Tuning an antibody Fv against a bacterial DUF3253 domain-containing protein

Target sequence: MTVAARETALALLASRSPDATVCPSEVARAIAPKEAWRDAMPLVHAAIDGLVEEGQVRLSWKGRPLAVRDGPYRIGRATPPS

Starting Fv: VH: QVQLQESGPGLVKPSETLSLTCTVSGGSIEDYLVLLGWIRQPPGKGLEWIGSIFFSKILLYNPSLKSRVTISVDTSKNQFSLKMNSMTAADTAVYYCARTPDFDPESPSPLFTYHFGYWGQGTLVTVSS VL: QSALTQPPSVSGAPGQRVAISCTGSSALLFGGRGVHWYQQLPRTAPKLLIYGNNIRPSGVPDRFSGSQSGTSASLVITGLQPEDEADYFCQSLDRRLFRPVFGTGTKVTVL

Co-folded model of the target and the binder:
């Protein structure tokens, strides 16, 4: 399940414009059954924390960067495309 | 055993739209962690990735082709399709559909590597007036 | 244009060893999802030979091997046979754009 959350987050980012962001619930809904996607949220958060640690994504909230995940967040690309 | 087969017209007039369908047998296109892709190869030249659909939900396109390409899925027929608008002679190529192999999440070091294990036979599309 | 560069051709006599390089940026080779290799016999679809740098799928002879080091990957064919005359492509994933990228291709000729 962690591999699915990780790769889905990266694929969602890649499918959107370079400055777009992804809500973590979108990742959960893609990898889990419709009735149980909330149960995947802790696993999604852990997978995203891993991507942040690896420098592959950045977190923000209301357009402002977050250094650590503490509350609501959106997932963004780590580096702008050149 | 998973098998893929392209179908569609072999001849397209300039400026018209190419429409190809890939029929998958021996496995579901809605399988867990599957990448379905379209790749083309002009005669005597290399392979060019056109676009993919990941996990039957997420569309990914080659940025150089994105403005004229649409990939779609018909789960009831276990098929995915390519439409490419505004065809020119430069688009003459063999078109392949392809799929990643089954992913084993229980392997000792599970990693999704985005390689294509299953390929259709390819279909030549010629763009000619 | 592909970001993965291969020599246009290599050749060898039957029984010899040939090697095919695949060179790309660190985003395509380091920390990625590995380098994969395909054999394309004349007038056929590509066939997977190696994935994840060095893993052979079932049915691929052990005279095909792969490796990755530094800024390049390599496919090695030992005991070259006439039926190995084909085009060979490497492939990786561009992690920033999340797209498959194919190498420029290498024609192997058996003398």
């Amino acid at each position: 399940m962690t591999v699915a959350a990780r790769e889905t987050a990266l694929a969602l980012l890649a499918s959107r414009s370079p400055d777009a962001t992804v809500c973590p619930s979108e990742v959960a809904r893609a990898i889990a059954p419709k009735e149980a996607w909330r149960d995947a949220m802790p696993l999604v958060h852990a997978a995203i924390d891993g991507l942040v640690e690896e420098g592959q994504v950045r977190l923000s909230w209301k357009g402002r960067p977050l250094a650590v995940r503490d509350g609501p967040y959106r997932i963004g690309r780590a580096t702008p495309p050149s | 055993q998973v098998q893929l087969q392209e179908s569609g017209p072999g001849l397209v007039k300039p400026s018209e739209t190419l429409s190809l369908t890939c029929t998958v047998s021996g496995g579901s296109i809605e399988d867990y962690l599957v990448l379905l892709g379209w790749i083309r190869q002009p005669p005597g030249k290399g392979l060019e990735w056109i676009g993919s659909i990941f996990f039957s939900k997420i569309l990914l396109y080659n940025p150089s082709l994105k403005s004229r390409v649409t990939i779609s899925v018909d789960t009831s027929k276990n098929q995915f399709s390519l439409k490419m608008n505004s065809m020119t002679a430069a688009d003459t190529a063999v078109y392949y559909c392809a799929r990643t192999p089954d992913f084993d999440p229980e392997s000792p070091s599970p990693l999704f590597t985005y390689h294509f294990g299953y390929w259709g036979q390819g279909t030549l599309v010629t763009v000619s007036s | 244009q592909s970001a993965l560069t291969q020599p246009p051709s290599v050749s060898g006599a039957p029984g010899q060893r040939v090697a095919i390089s695949c060179t790309g940026s660190s985003a395509l080779l380091f920390g990625g999802r590995g380098v994969h290799w395909y054999q394309q016999l004349p007038r056929t679809a590509p066939k997977l030979l190696i994935y994840g740098n060095n893993i052979r799928p079932s049915g691929v002879p052990d005279r095909f091997s792969g490796s990755q080091s530094g800024t390049s990957a390599s496919l090695v064919i030992t005991g070259l046979q006439p039926e190995d005359e084909a085009d060979y492509f490497c492939q990786s994933l561009d992690r920033r754009l999340f797209r498959p990228v194919f190498g420029t291709g290498t024609k192997v000729t058996v003398l």

Binder residues are marked heavy or light and numbered sequentially along each chain, not by an antibody scheme; unmarked residues are the target's. The starting site is a mostly hydrophobic helical stretch from Val3 to Ser15, with charged Arg6 and Glu7, plus nearby Ala30. All structures and binding effects here come from computation, not experiment. Each design is compared with the template, the best so far.

Q: Is heavy tyrosine 114 to arginine expected to increase affinity?

A: No; a large decrease is expected. Heavy Tyr114 packs against and hydrogen-bonds to Glu7. Arginine forms a salt bridge there, but light Arg33 loses its own, suggesting the two compete for one carboxylate.

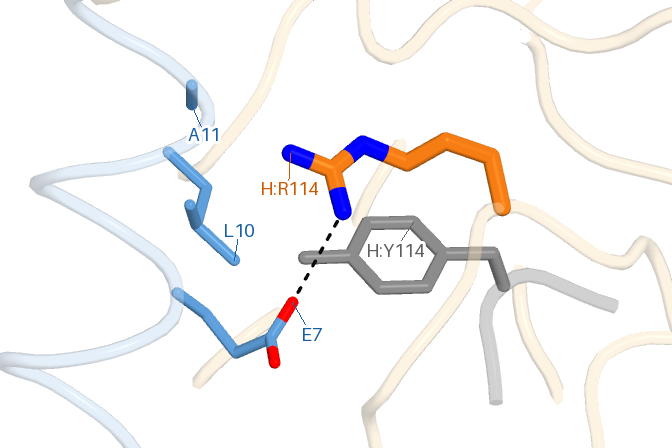
Heavy tyrosine 114 to arginine near Glu7, with the old side chain gray, the new orange and target residues blue. Here and below, any dashes link polar atoms that lie close in one sampled model; the description keeps to bonds found in a majority of the models.

Q: Is a design with heavy phenylalanine 112 to serine, light glycine 32 to tyrosine and light arginine 33 to asparagine worth pursuing?

A: No, it is predicted to bind worse. Light Tyr32 reaches Arg6, Glu54 and Gln56, but light Asn33 drops the Glu7 salt bridge, and heavy Ser112 loses faint contacts with Val3 and Glu7.

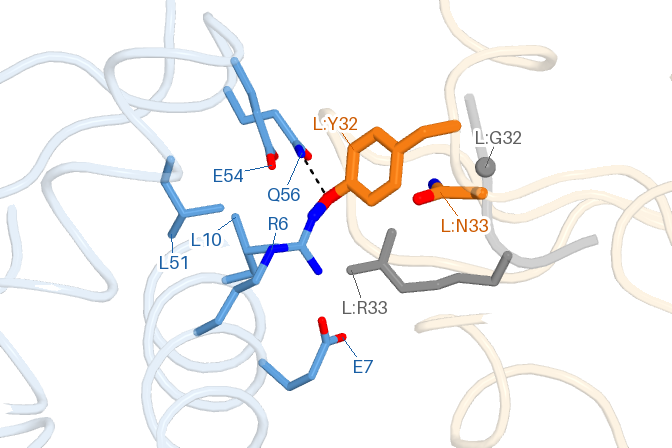
Light glycine 32 to tyrosine and arginine 33 to asparagine near Arg6, Glu7, Glu54 and Gln56.

Q: Do heavy leucine 35 to phenylalanine, heavy phenylalanine 55 to asparagine and light glycine 32 to tyrosine improve on the template?

A: Yes, a predicted improvement, and this becomes the template. Light Tyr32 packs against and hydrogen-bonds to Gln56, beyond glycine's reach. Neither new heavy residue holds a steady contact here, though the old heavy Phe55 grazed Ala4, Thr8 and Ile31. No single replacement can be credited.

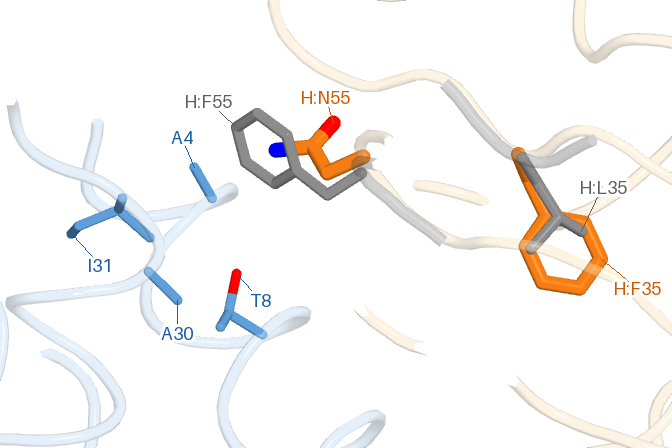
Heavy phenylalanine 55 to asparagine and leucine 35 to phenylalanine, with Ala4, Thr8, Ala30 and Ile31.

Q: Rate heavy leucine 60 to asparagine, heavy leucine 111 to tyrosine and light arginine 33 to lysine: helps, hurts, or neutral?

A: Hurts predicted binding greatly. In the template, heavy Leu60 covers Ala14 and Ser15, light Arg33 pairs with Glu7, and heavy Leu111 has no stable contact. The new complex cannot be modelled reliably, so the cause stays open.

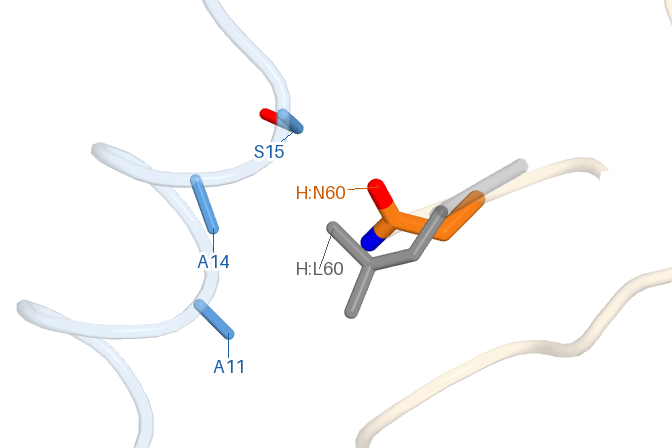
Heavy leucine 60 to asparagine near Ala14 and Ser15.

Q: Is heavy tyrosine 32 to arginine expected to increase affinity?

A: Yes, an increase is expected, and it is carried forward. Tyrosine lay against Ala4 and hydrogen-bonded to the Met1 backbone. Arginine packs against Met1, Ala4 and Ile31 and bonds to the Ile31 backbone, while heavy Leu33 gains Glu7. Its long, flexible chain probably helps span these separate target segments.

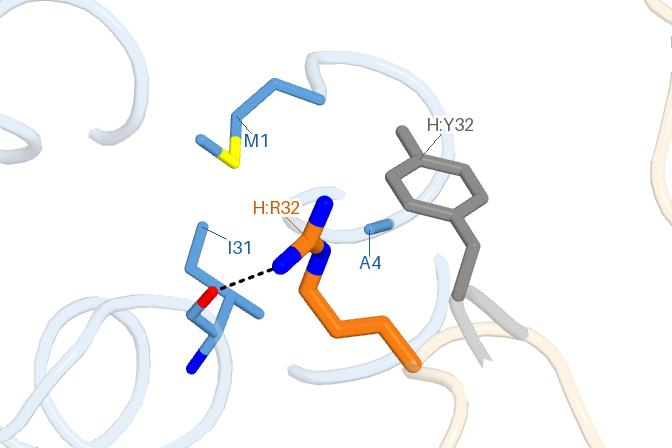
Heavy tyrosine 32 to arginine near Met1, Ala4 and Ile31, with the old binder overlaid on the new pose.

Q: Is heavy phenylalanine 112 to serine worth pursuing alone?

A: No, modelled binding is far worse. The ring's packing against Glu7 disappears, as does heavy Tyr114's hydrogen bond, although heavy Thr113 gains one to Glu7. The ring may brace this loop.

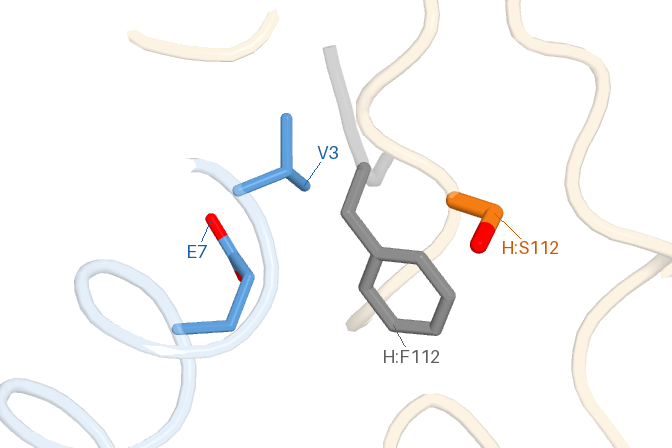
Heavy phenylalanine 112 to serine near Val3 and Glu7.

Q: Is light arginine 33 to asparagine an improvement by itself?

A: No, it is a large predicted step backward. Short, neutral asparagine loses the Glu7 salt bridge. Light Arg95 takes over both that pairing and the like-charge approach to Arg6, but is apparently a poor substitute.

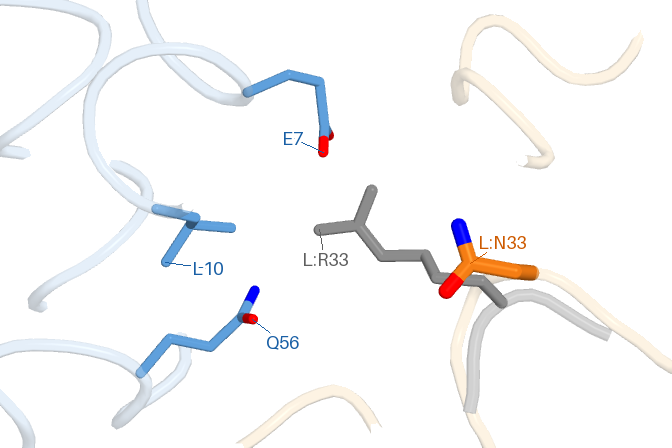
Light arginine 33 to asparagine near Glu7 and Leu10.

Q: Rate heavy phenylalanine 103 to leucine, heavy phenylalanine 112 to valine and light phenylalanine 98 to valine: helps, hurts, or neutral?

A: Hurts computed binding badly. Heavy Leu103 loses Val3, and light Val98 keeps Leu10 and Ala14 but loses Ala11; heavy Val112 still touches Glu7. Hydrogen bonds from light Tyr32 to Gln56 and heavy Asn55 to the Ala30 backbone, present in the template, also go. Shrinking three side chains may underfill the interface.

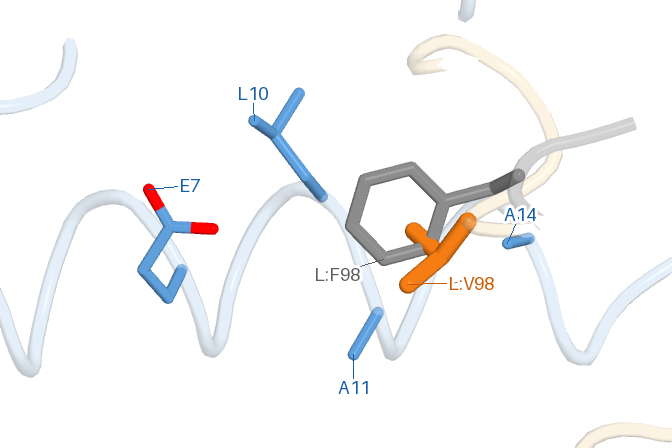
Light phenylalanine 98 to valine near Leu10, Ala11 and Ala14.

Q: Are heavy aspartate 104 to valine, light arginine 96 to tyrosine and light phenylalanine 98 to leucine expected to increase affinity?

A: Yes, an increase is expected, and all three enter the template. Light Arg96 only brushed Arg77, whereas tyrosine rests on Pro80 and Pro81, whose rings suit an aromatic partner. Light Leu98 preserves packing with Leu10, Ala11 and Ala14. Heavy 104 has no steady contact either way. Their separate contributions are unknown.

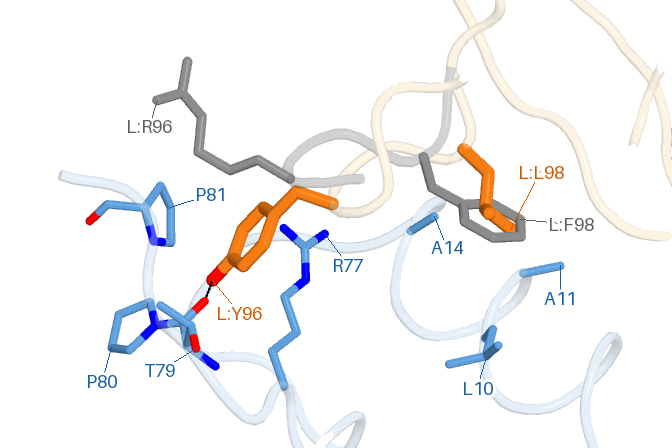
Light phenylalanine 98 to leucine and arginine 96 to tyrosine near Leu10, Ala14, Pro80 and Pro81.

Q: Is a design with heavy phenylalanine 54 to leucine, leucine 60 to threonine and proline 110 to serine worth pursuing?

A: No, it is predicted to bind far worse. Heavy Leu54 only skims Glu7, Thr8 and Ala11, which the ring covered. Heavy Thr60 keeps Ala14 and Ser15, and heavy 110 remains marginal. Hydrogen bonds to Glu7, Ala30 and Ile31 disappear elsewhere.

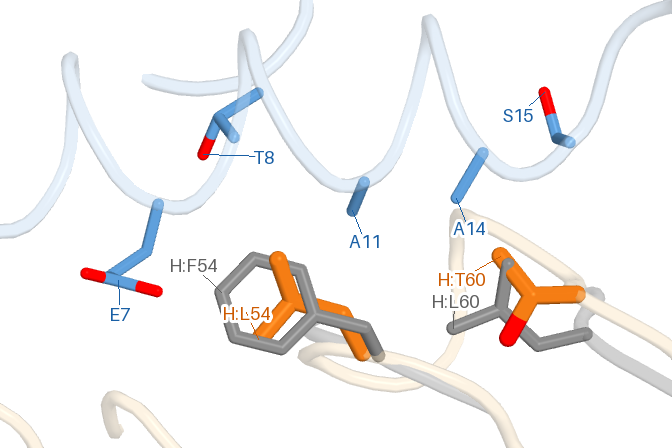
Heavy leucine 60 to threonine and phenylalanine 54 to leucine near Thr8, Ala11 and Ala14.

Q: Do heavy leucine 33 to phenylalanine, phenylalanine 54 to leucine and threonine 113 to glycine improve on the template?

A: No, they are a predicted step backward. Heavy Phe33 loses Val3, heavy Leu54 retains only Glu7, and heavy Arg32 leaves Ala4 and Ile31. Heavy 113 has no steady contact before or after. New contacts elsewhere with Thr8 and Arg77 seemingly fail to compensate.

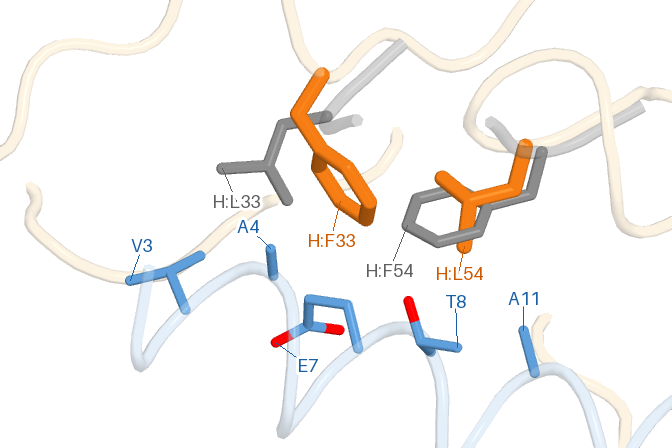
Heavy leucine 33 to phenylalanine and phenylalanine 54 to leucine near Val3, Glu7 and Thr8.

Q: Rate heavy glutamate 106 to valine, heavy threonine 113 to glycine and light arginine 33 to asparagine: helps, hurts, or neutral?

A: Hurts predicted binding sharply. Neither heavy position holds the target, before or after. Light Asn33 again forfeits the Glu7 salt bridge, a likely cause given its result alone.

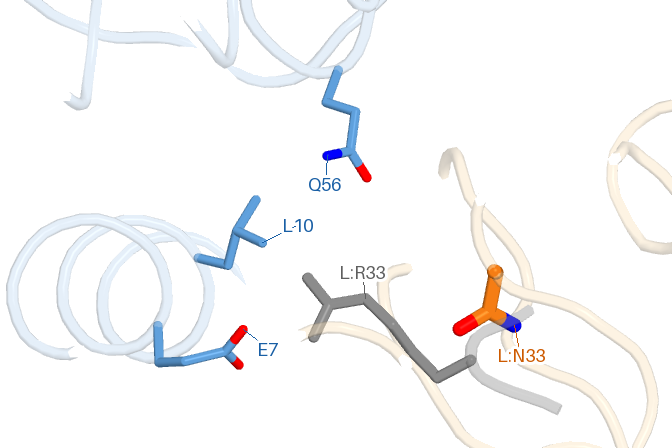
Light arginine 33 to asparagine, with Glu7, Leu10 and Gln56.

Q: Are heavy leucine 33 to phenylalanine, heavy phenylalanine 103 to leucine and light arginine 33 to asparagine expected to increase affinity?

A: No; a large decrease is expected. Heavy Phe33 trades Val3 and Glu7 for Ile31, while heavy Leu103 keeps Val3 and adds Ala4. Light Arg95 again inherits the salt bridge, and heavy Arg32 loses its packing, possibly crowded out.

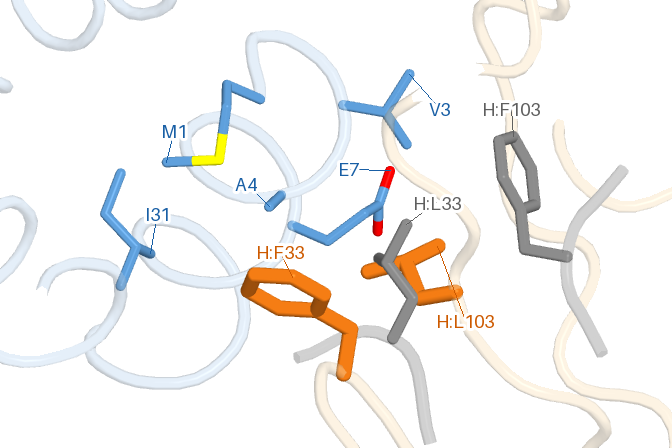
Heavy leucine 33 to phenylalanine and phenylalanine 103 to leucine near Val3, Ala4 and Ile31.

Q: Is heavy leucine 60 to threonine worth pursuing alone?

A: No, computed binding is much worse. Threonine still touches Ala14 and Ser15, so local contacts do not explain the drop. Hydrogen bonds to Glu7 and Ala30 vanish elsewhere, suggesting that the larger, nonpolar leucine helps seat the whole binder.

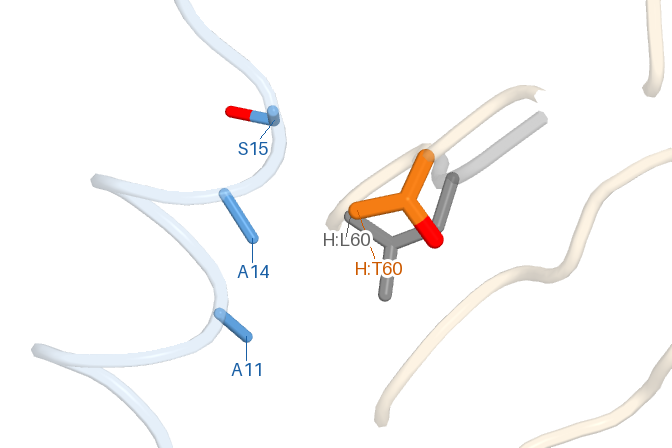
Heavy leucine 60 to threonine near Ala14 and Ser15.

Q: Do heavy lysine 57 to isoleucine, isoleucine 58 to glutamine and leucine 59 to asparagine improve on the template?

A: No, they are a large predicted setback, with no dependable model of the complex. Heavy Lys57 bonded to the Ala30 backbone, heavy Ile58 covered Ala11 and Leu12, and heavy Leu59 grazed Ser15. Reversing their polarity plausibly mismatches this surface.

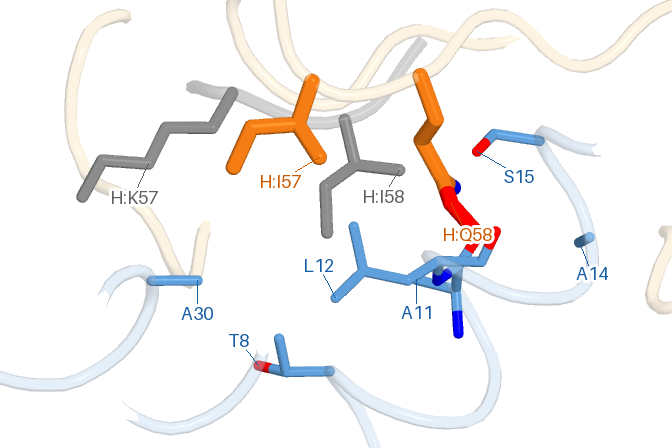
Heavy isoleucine 58 to glutamine and lysine 57 to isoleucine near Ala11, Leu12 and Ala30.

Q: Rate heavy proline 110 to leucine, phenylalanine 112 to serine and histidine 115 to glutamine: helps, hurts, or neutral?

A: Hurts modelled binding severely. Heavy Ser112 exchanges packing against Glu7 for a backbone hydrogen bond, heavy 110 stays peripheral, and heavy 115 stays out of contact. Despite gains elsewhere, heavy Arg32 releases Ala4 and Ile31. The serine, costly alone, is a likely contributor.

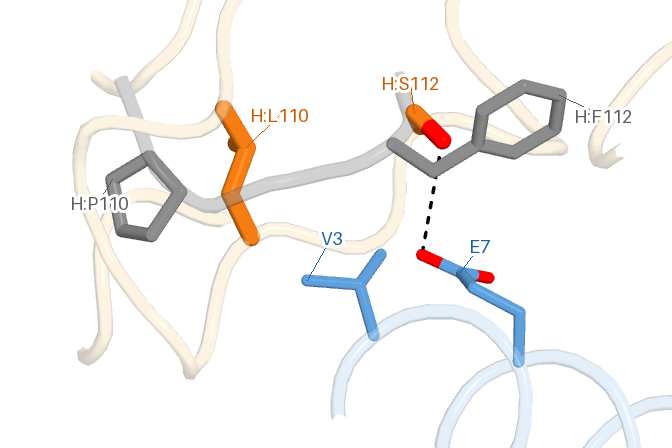
Heavy phenylalanine 112 to serine and proline 110 to leucine near Val3 and Glu7.

Q: Are heavy leucine 33 to histidine, light arginine 95 to glycine and light tyrosine 96 to valine expected to increase affinity?

A: No; a steep decrease is expected. The more polar heavy His33 keeps Ala4 but loses Val3 and Glu7. Light Val96 leaves both prolines, and light Gly95 gives up a faint Gln56 contact. Lost packing probably matters.

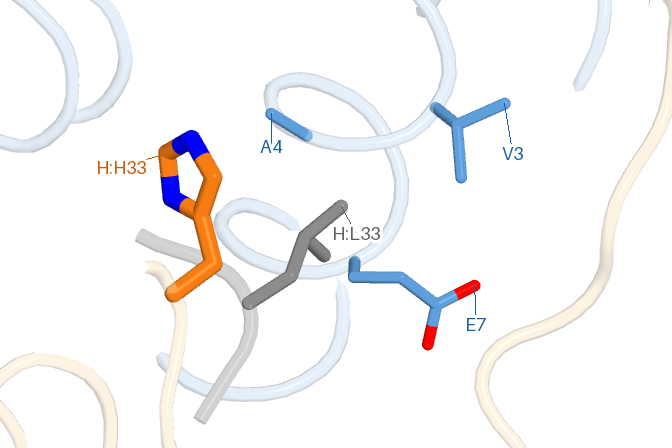
Heavy leucine 33 to histidine near Val3, Ala4 and Glu7.

The best design carries heavy Arg32, Phe35, Asn55 and Val104 with light Tyr32, Tyr96 and Leu98. It is predicted to bind far better than the start, with a confidently modelled interface.

Final Fv: VH: QVQLQESGPGLVKPSETLSLTCTVSGGSIEDRLVFLGWIRQPPGKGLEWIGSIFNSKILLYNPSLKSRVTISVDTSKNQFSLKMNSMTAADTAVYYCARTPDFVPESPSPLFTYHFGYWGQGTLVTVSS VL: QSALTQPPSVSGAPGQRVAISCTGSSALLFGYRGVHWYQQLPRTAPKLLIYGNNIRPSGVPDRFSGSQSGTSASLVITGLQPEDEADYFCQSLDRYLLRPVFGTGTKVTVL

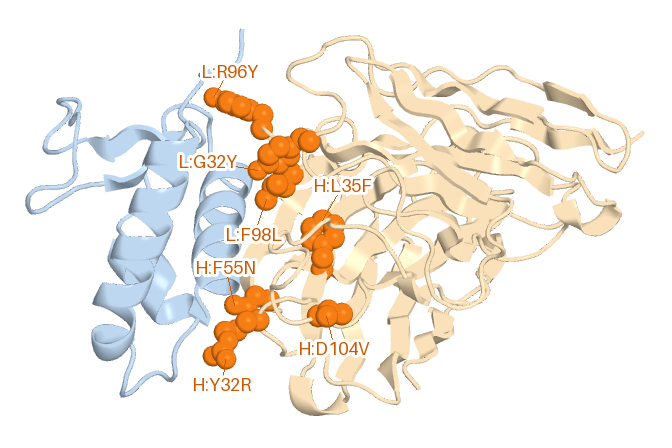
The final complex, with the target pale blue, the binder pale orange and changed side chains as orange spheres.

The predictions favor hydrophobic cover along the target helix: heavy Leu33 and Phe103 at Val3, heavy Phe54 over Thr8 and Ala11, heavy Ile58 at Leu12, heavy Leu60 at Ala14 and Ser15, and light Leu98 at Leu10. Glu7 is best served by light Arg33's positive charge, flanked by aromatic heavy Phe112 and Tyr114. At the edges, they favor hydrogen-bond donors for the Ile31 and Ala30 backbones (heavy Arg32, Asn55 and Lys57) and light-chain tyrosines at Gln56 and the Pro80–Pro81 pair.

Single replacements support heavy Arg32, Leu60, Phe112, Tyr114 and light Arg33 most directly; the rest is inferred from contacts and combined changes. The predictions argue against removing light Arg33, adding a rival arginine at heavy 114, or putting small polar residues at heavy 60 and 112.